User: The target is the ribosomal silencing factor RsfS: MLASFCAKITEEKLAHEVLILNLTEIEVSPSDYFVICSCDSDVQIAAVVDEIMFECRESDIKKPRVEGLKGGTWVILDFFDVVVHVMHKKARDFYKLEKLWGDAVFSKLSKSGRTITIKNDELKSLLM

The starting nanobody, numbered sequentially along its chain, is: EVQLVESGGGLVQAGGSLRLSCVASGITLSKLLMAWYRQPPGNERDWVATIYIVLTRYADSVKGRFTVSRDNAKNTLYLQMNSLEPEDTATYYCWDRDNKIWGQGTLVTVSS

Folding the sequences together gives this model.
Amino acid sequence: MLASFCAKITEEKLAHEVLILNLTEIEVSPSDYFVICSCDSDVQIAAVVDEIMFECRESDIKKPRVEGLKGGTWVILDFFDVVVHVMHKKARDFYKLEKLWGDAVFSKLSKSGRTITIKNDELKSLLM
Amino acid sequence: EVQLVESGGGLVQAGGSLRLSCVASGITLSKLLMAWYRQPPGNERDWVATIYIVLTRYADSVKGRFTVSRDNAKNTLYLQMNSLEPEDTATYYCWDRDNKIWGQGTLVTVSS
Repeated sequence: MLASFCAKITEEKLAHEVLILNLTEIEVSPSDYFVICSCDSDVQIAAVVDEIMFECRESDIKKPRVEGLKGGTWVILDFFDVVVHVMHKKARDFYKLEKLWGDAVFSKLSKSGRTITIKNDELKSLLM
Repeated sequence: EVQLVESGGGLVQAGGSLRLSCVASGITLSKLLMAWYRQPPGNERDWVATIYIVLTRYADSVKGRFTVSRDNAKNTLYLQMNSLEPEDTATYYCWDRDNKIWGQGTLVTVSS
């Protein structure tokens, strides 16, 4: 699963607040899935992006189109069906993509690397 | 007072071009996601194109013929429509996801 593949890499590079959004039931969305993560610096953002690109090459996954925004504090990797948002924590808090896409099905990775759907009170807290 | 206003619709012959505009007043257009929809006569509203940040997506029926763009300085969303076909006849709506508002629509009629 490309979305969980990318999410695991972001966690391995110590990104935090890593979410997988399933957008497949949303009428107007740019992709089937988002992966969203938070980084503490532009250096970490670059490291996350570089690692995703490296792992794609090693796994024969077609490389995404990469777009840098806001002076490098927000990078988008566009795999067409999956869009990865690698964001400085300040940009993450300002744009609140979780709220914008609140109708998505939200998931996170367990410590074992399994995808866990976020439900009920945890979801409500996330969207606050 | 807050509204999106589409313009640029009209009657055009098949093979022609039109450029639609969607101008916001009373708000700043979304920086994240905006879209164009169309509603053919007697049919449901269909998605046409999306602009999400720097990414664009198109319905298969318009891919290669239509181009969505925006000018944040002018608070305007655009749809350039080339090689128009009679099947493109519809009322075209812009949609601003962040503000959750629709425009009033502009009619495009493509004659053969």

Advisor: Every structure and binding effect here is a computed prediction, not a measurement.

User: The first candidate swaps binder Thr50 to Ile in CDR2, where threonine only grazes target Val28. Is it a stronger or weaker binder than its parent, the starting design?

Advisor: A stronger one, by prediction, so it becomes the parent. Ile50 rests against target Val28, probably giving that nonpolar side chain a better partner.

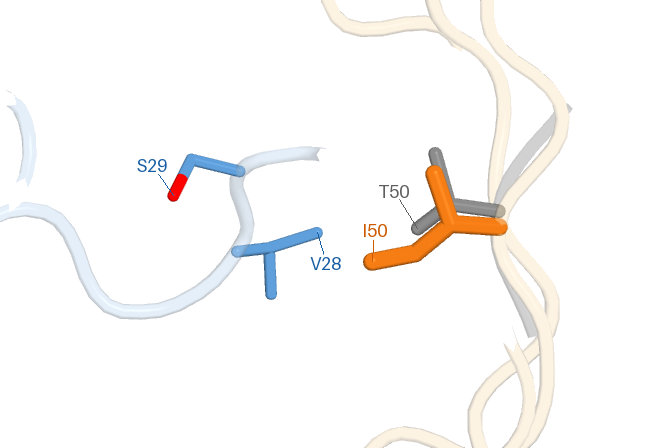
Thr50 to Ile, with the old side chain gray, the new one orange, and target Val28 and Ser29 blue. Only one of the repeated predictions is pictured each time, with dashes for its possible hydrogen bonds; the text goes by what most predictions agree on, which may be fewer bonds.

User: Would swapping that Ile50 to Glu, beside target Val28, tighten or loosen the grip?

Advisor: Loosen it greatly, the predictions say. No reliable pose emerges, perhaps because burying a charge against valine is costly.

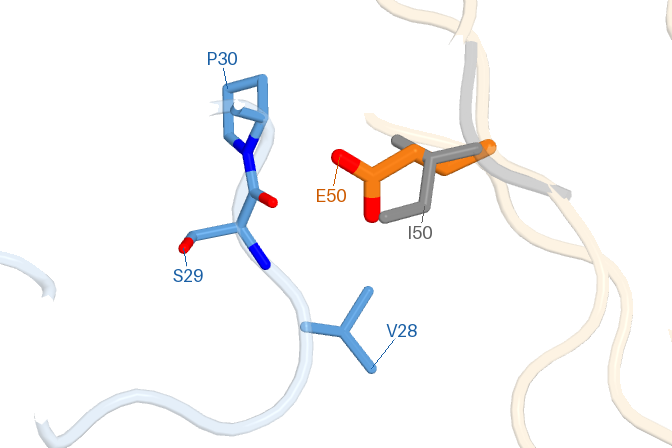
Ile50 to Glu, laid onto the parent's pose near target Val28 and Pro30.

User: Is Ile50 to Trp, at the same contact with target Val28, an improvement or a regression?

Advisor: A large predicted regression. Trp50 touches target Val28, Ser29 and Pro30, and binder Lys31 reaches target Tyr95. However, binder Leu32 leaves target Leu100, and binder Tyr52 loses its hydrogen bond to target His85. The bulky ring likely displaces the binder.

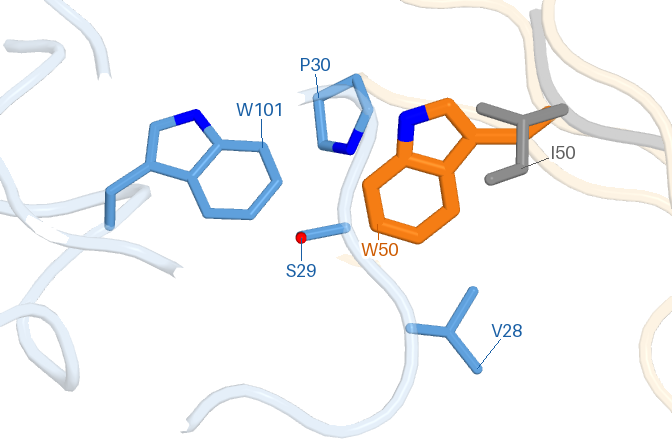
Ile50 to Trp, with target Val28, Ser29, Pro30 and Trp101.

User: Next come Lys31 to Pro in CDR1, with Ile53 to Phe and Val54 to Pro in CDR2. Lys31 lies near the target's like-charged Lys70, Ile53 touches its Leu69, Trp74 and Ile76, and Val54 its Glu67. Do these swaps strengthen the hold?

Advisor: No, predicted binding gets much weaker. Phe53 keeps only target Leu69, which Pro54 touches alongside Glu67, and Pro31 grazes target Tyr95. Binder Leu33 gains target Ser29, while binder Trp47 loses target Val28. Losing nonpolar contacts at position 53 may matter, but no swap is isolated.

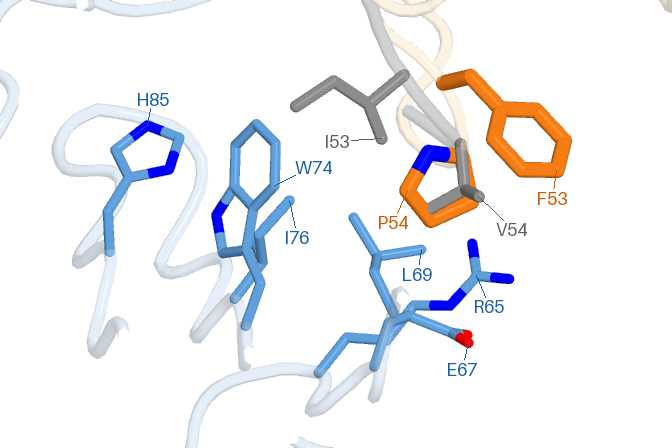
Val54 to Pro and Ile53 to Phe, with target Glu67, Leu69, Trp74 and Ile76.

User: Consider Leu33 to Phe in CDR1, with Tyr52 to Phe and Arg57 to Ser in CDR2. Leu33 touches target Trp101. Tyr52 nestles among target Pro30, Phe34, His85 and Trp101, hydrogen-bonding to His85. Arg57 forms a salt bridge with target Asp78 and lies against target Pro30 and Phe80, hydrogen-bonding to their backbones. Is recognition compromised?

Advisor: Yes, severely, in the prediction. The complex cannot be placed reliably. Serine is too short and lacks the charge to replace arginine, though the other swaps may contribute.

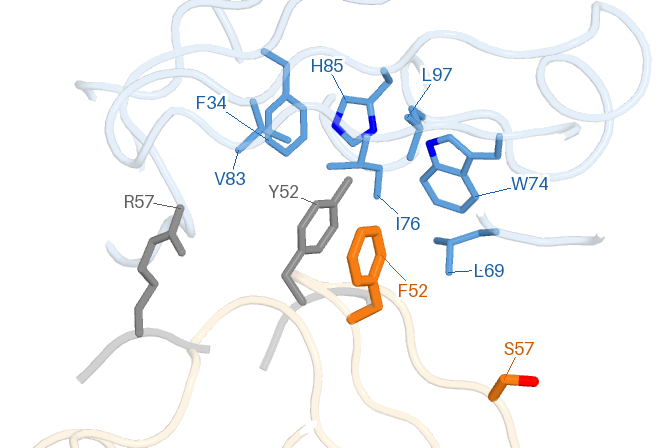
Tyr52 to Phe and Arg57 to Ser, with target Phe34, Val83 and His85.

User: Another candidate pairs Tyr52 to Phe with Val54 to Pro, changing the partners of target His85 and Glu67. Does it retain less affinity than the parent?

Advisor: Yes, far less is expected. Phe52 loses the hydrogen bond and the contact with target Trp101. Pro54 adds target Leu69 and Ile76, while binder Ile53 loses Ile76. The missing hydroxyl, proline's constrained backbone or both could be responsible.

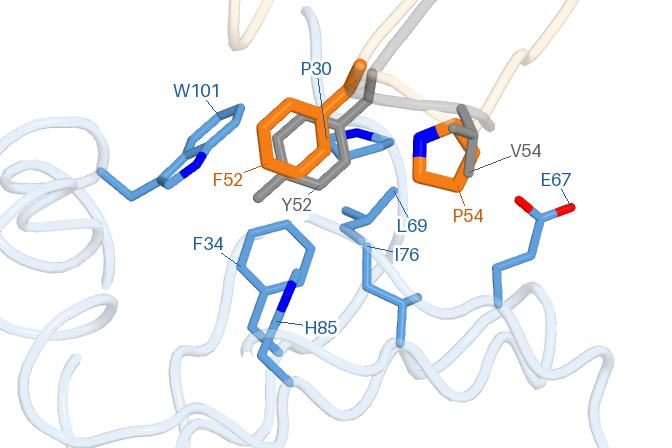
Tyr52 to Phe and Val54 to Pro, with target Glu67, His85 and Trp101.

User: Take Ile53 to Val and Leu55 to Ile in CDR2, with Arg97 to His in CDR3. On the target, Ile53 touches Leu69, Trp74 and Ile76, Leu55 touches Asp78 and Val83, and Arg97 touches Trp101 and hydrogen-bonds to Leu100's backbone. Is this binder stronger or weaker?

Advisor: Stronger, as modelled, and it becomes the parent. Val53 keeps target Trp74 and Ile76, Ile55 adds target Ile76, and His97 rests on target Leu100. Binder Leu32 gains target Trp74 and Tyr95. The nonpolar surfaces may fit together better, though no single swap can take the credit.

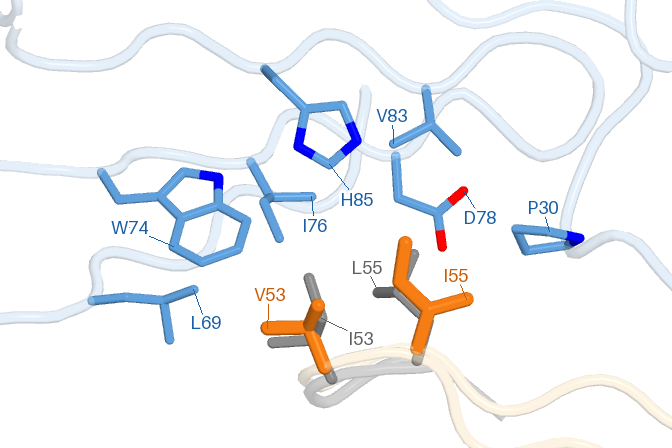
Leu55 to Ile and Ile53 to Val, with target Trp74, Ile76, Asp78 and Val83.

User: Binder Leu32 in CDR1 now touches target Trp74, Tyr95 and Leu100, and Val53 touches target Trp74 and Ile76. Would Leu32 to Phe with Val53 to Pro tighten or loosen the grip?

Advisor: Loosen it sharply, by prediction. There is no dependable pose, so crowding by phenylalanine and loop distortion by proline are only possibilities.

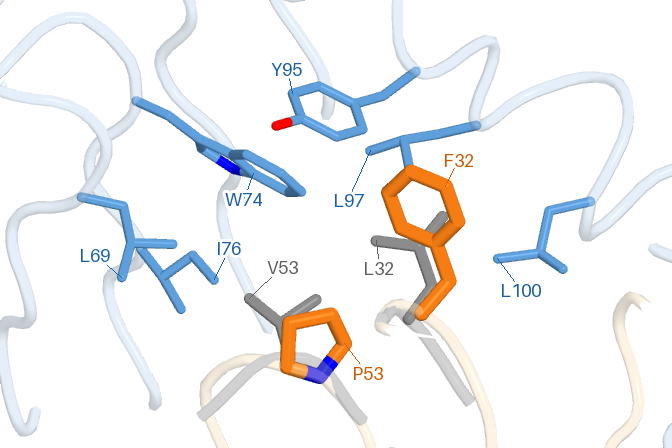
Leu32 to Phe and Val53 to Pro, laid onto the parent's pose near target Trp74, Ile76 and Tyr95.

User: Tyr52 to Asp, Val54 to Ala and Arg57 to Ser change the partners of target His85, Glu67 and Asp78, respectively. Improvement or regression?

Advisor: A steep computed regression, with no settled pose. Removing both the aromatic ring and the salt bridge plausibly strips away too much support.

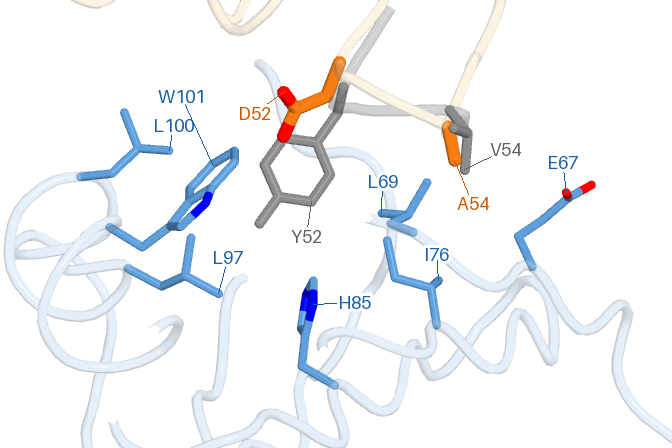
Tyr52 to Asp and Val54 to Ala, laid onto the parent's pose near target Glu67, His85 and Trp101.

User: Do Leu32 to Gln, against target Trp74, Tyr95 and Leu100, and Arg57 to Lys, at target Asp78, strengthen the hold?

Advisor: No, modelled binding gets much weaker, and the pose is uncertain. Lysine keeps the charge but may miss arginine's hydrogen bonds, while glutamine brings polarity to a largely nonpolar patch. Either could hurt.

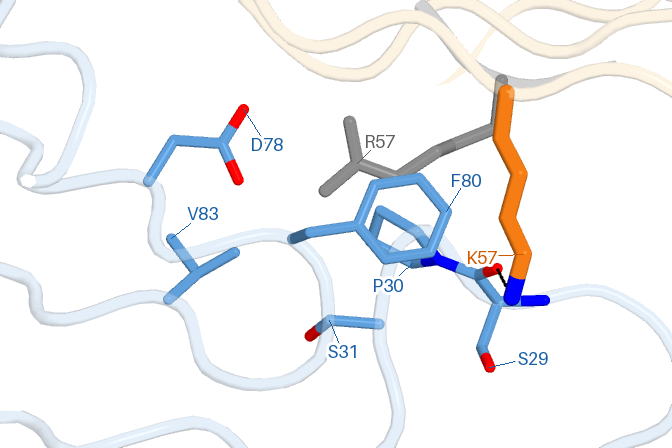
Arg57 to Lys, with target Pro30, Asp78 and Phe80.

User: Binder Lys31 has no consistent target contact in this parent. Does Lys31 to Pro alone compromise recognition?

Advisor: No, predicted recognition is about the same, and the parent stays. Pro31 also lacks a steady contact, which may explain the tolerance, although binder Leu32 gains target Leu97.

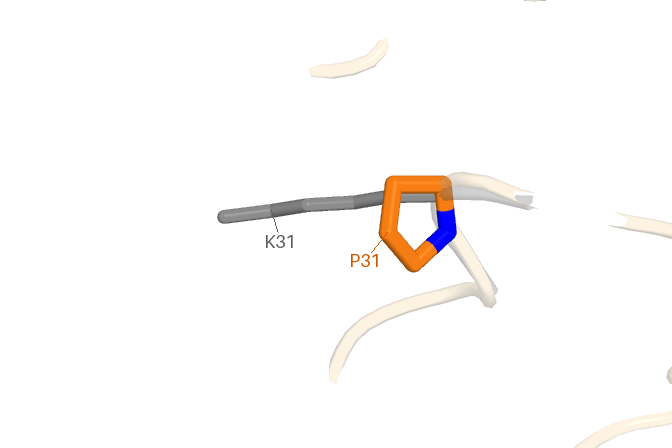
Lys31 to Pro, with no target residue close enough to draw.

User: With Leu33 to Ile, where leucine touches target Trp101, does the candidate retain less affinity?

Advisor: Yes, it is predicted to retain less. Ile33 keeps target Trp101 and adds Leu100, but binder Ile50 loses a contact it has in this parent with target Pro30. Branching nearer the backbone may disturb neighboring packing.

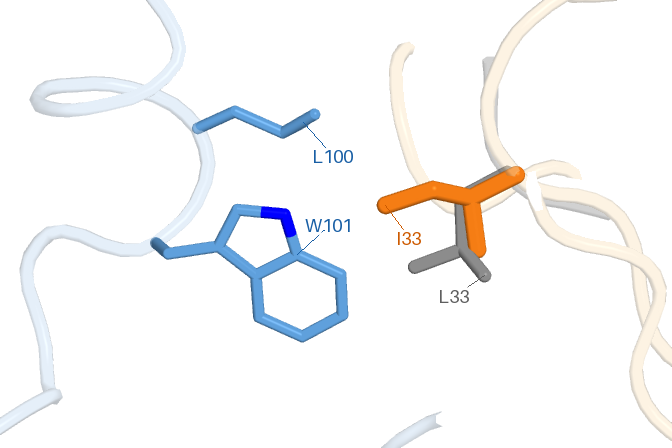
Leu33 to Ile, with target Leu100 and Trp101.

User: Binder Ile50 touches target Val28, Ser29 and Pro30, and His97 touches target Leu100. Does Ile50 to Thr with His97 to Phe make a stronger or weaker binder?

Advisor: A stronger one, by prediction, and it becomes the parent. Thr50 touches target Val28 and hydrogen-bonds to its backbone, while Phe97 spans target Val28 and Leu100. Binder Leu33 gains target Val28, and framework Trp47 gains target Glu27. Isoleucine beats threonine in the starting design, so perhaps Phe97 now supplies the nonpolar cover, though these swaps are not separated.

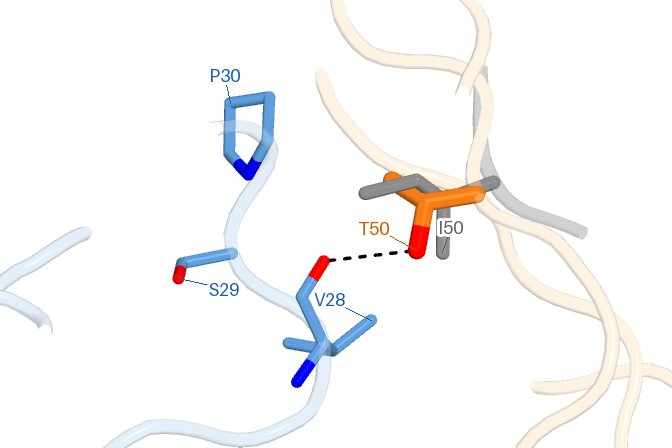
Ile50 to Thr, with target Val28, Ser29 and Pro30.

User: Would Val53 to Arg, against target Trp74 and Ile76, with Arg57 to Ser, at target Asp78, tighten or loosen the grip?

Advisor: Loosen it greatly, as computed, leaving no trustworthy pose. The pair likely puts charge on a nonpolar surface while removing it where it has a partner.

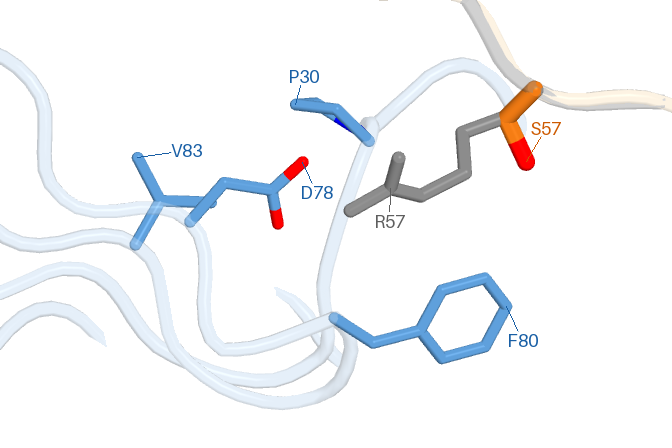
Arg57 to Ser, laid onto the parent's pose near target Pro30, Asp78 and Phe80.

User: Is Tyr52 to Leu alone, among target Pro30, Phe34, His85 and Trp101, an improvement or a regression?

Advisor: A large predicted regression, without a reliable pose. Leucine is nonpolar but lacks the ring and hydroxyl, suggesting that this site needs more than hydrophobicity.

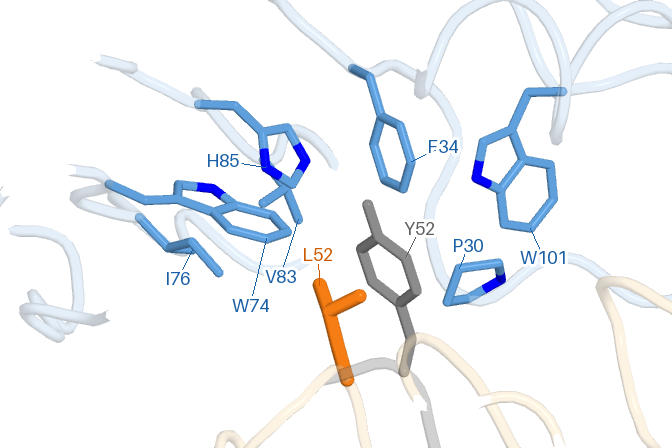
Tyr52 to Leu, with target Pro30, Phe34, His85 and Trp101.

User: Leu32 to Ile and Val53 to Ser change two partners of target Trp74, and Arg57 to Gly changes one of target Asp78. Together, do they strengthen the hold?

Advisor: No, expected binding gets far weaker, and no clear pose emerges. Poorer nonpolar packing and the loss of arginine's bonds could both contribute.

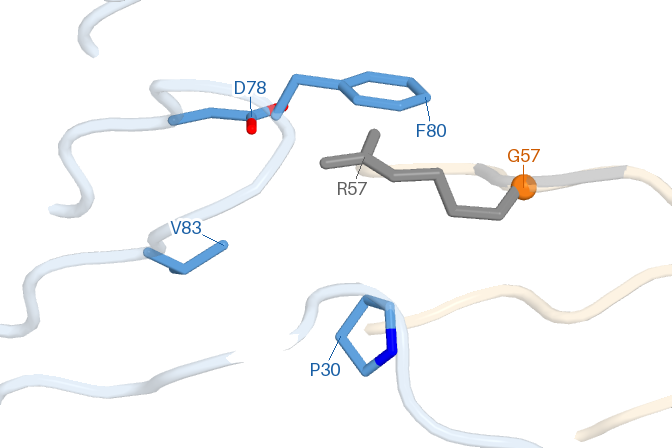
Arg57 to Gly, laid onto the parent's pose near target Pro30, Asp78 and Phe80.

User: Which design is best overall?

Advisor: The candidate that introduces Phe97, predicted to bind far better than the start. Its net swaps are Ile53 to Val, Leu55 to Ile and Arg97 to Phe, with Thr50 restored: EVQLVESGGGLVQAGGSLRLSCVASGITLSKLLMAWYRQPPGNERDWVATIYVVITRYADSVKGRFTVSRDNAKNTLYLQMNSLEPEDTATYYCWDFDNKIWGQGTLVTVSS

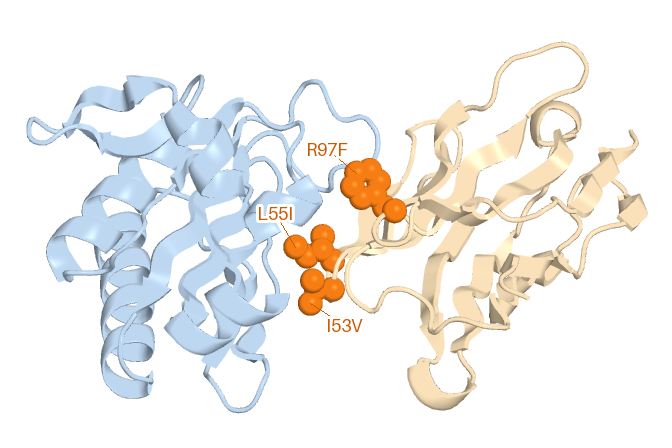
The final complex, with the target pale blue, the binder pale orange and side chains that differ from the start as orange spheres.

User: What does this target want from a binder?

Advisor: The predictions favor tyrosine at binder position 52, hydrogen-bonded to target His85, and arginine at 57, engaging target Asp78 and the backbones of Pro30 and Phe80. Every candidate replacing either fares far worse, though Arg57 is never swapped alone.

Around them, the predictions favor closely fitting nonpolar side chains on the binder: Leu32 on target Trp74, Tyr95 and Leu100, Leu33 on target Trp101, Val53 on target Trp74 and Ile76, Ile55 on target Val83, and Phe97 across target Val28 and Leu100. Binder position 50 suits threonine or isoleucine, apparently depending on its neighbors, and 31 tolerates proline. The predictions disfavor glutamate or tryptophan at 50, isoleucine at 33 and, on the evidence of combined swaps only, proline at 53 or 54 and polar or aromatic replacements at 32 or 53.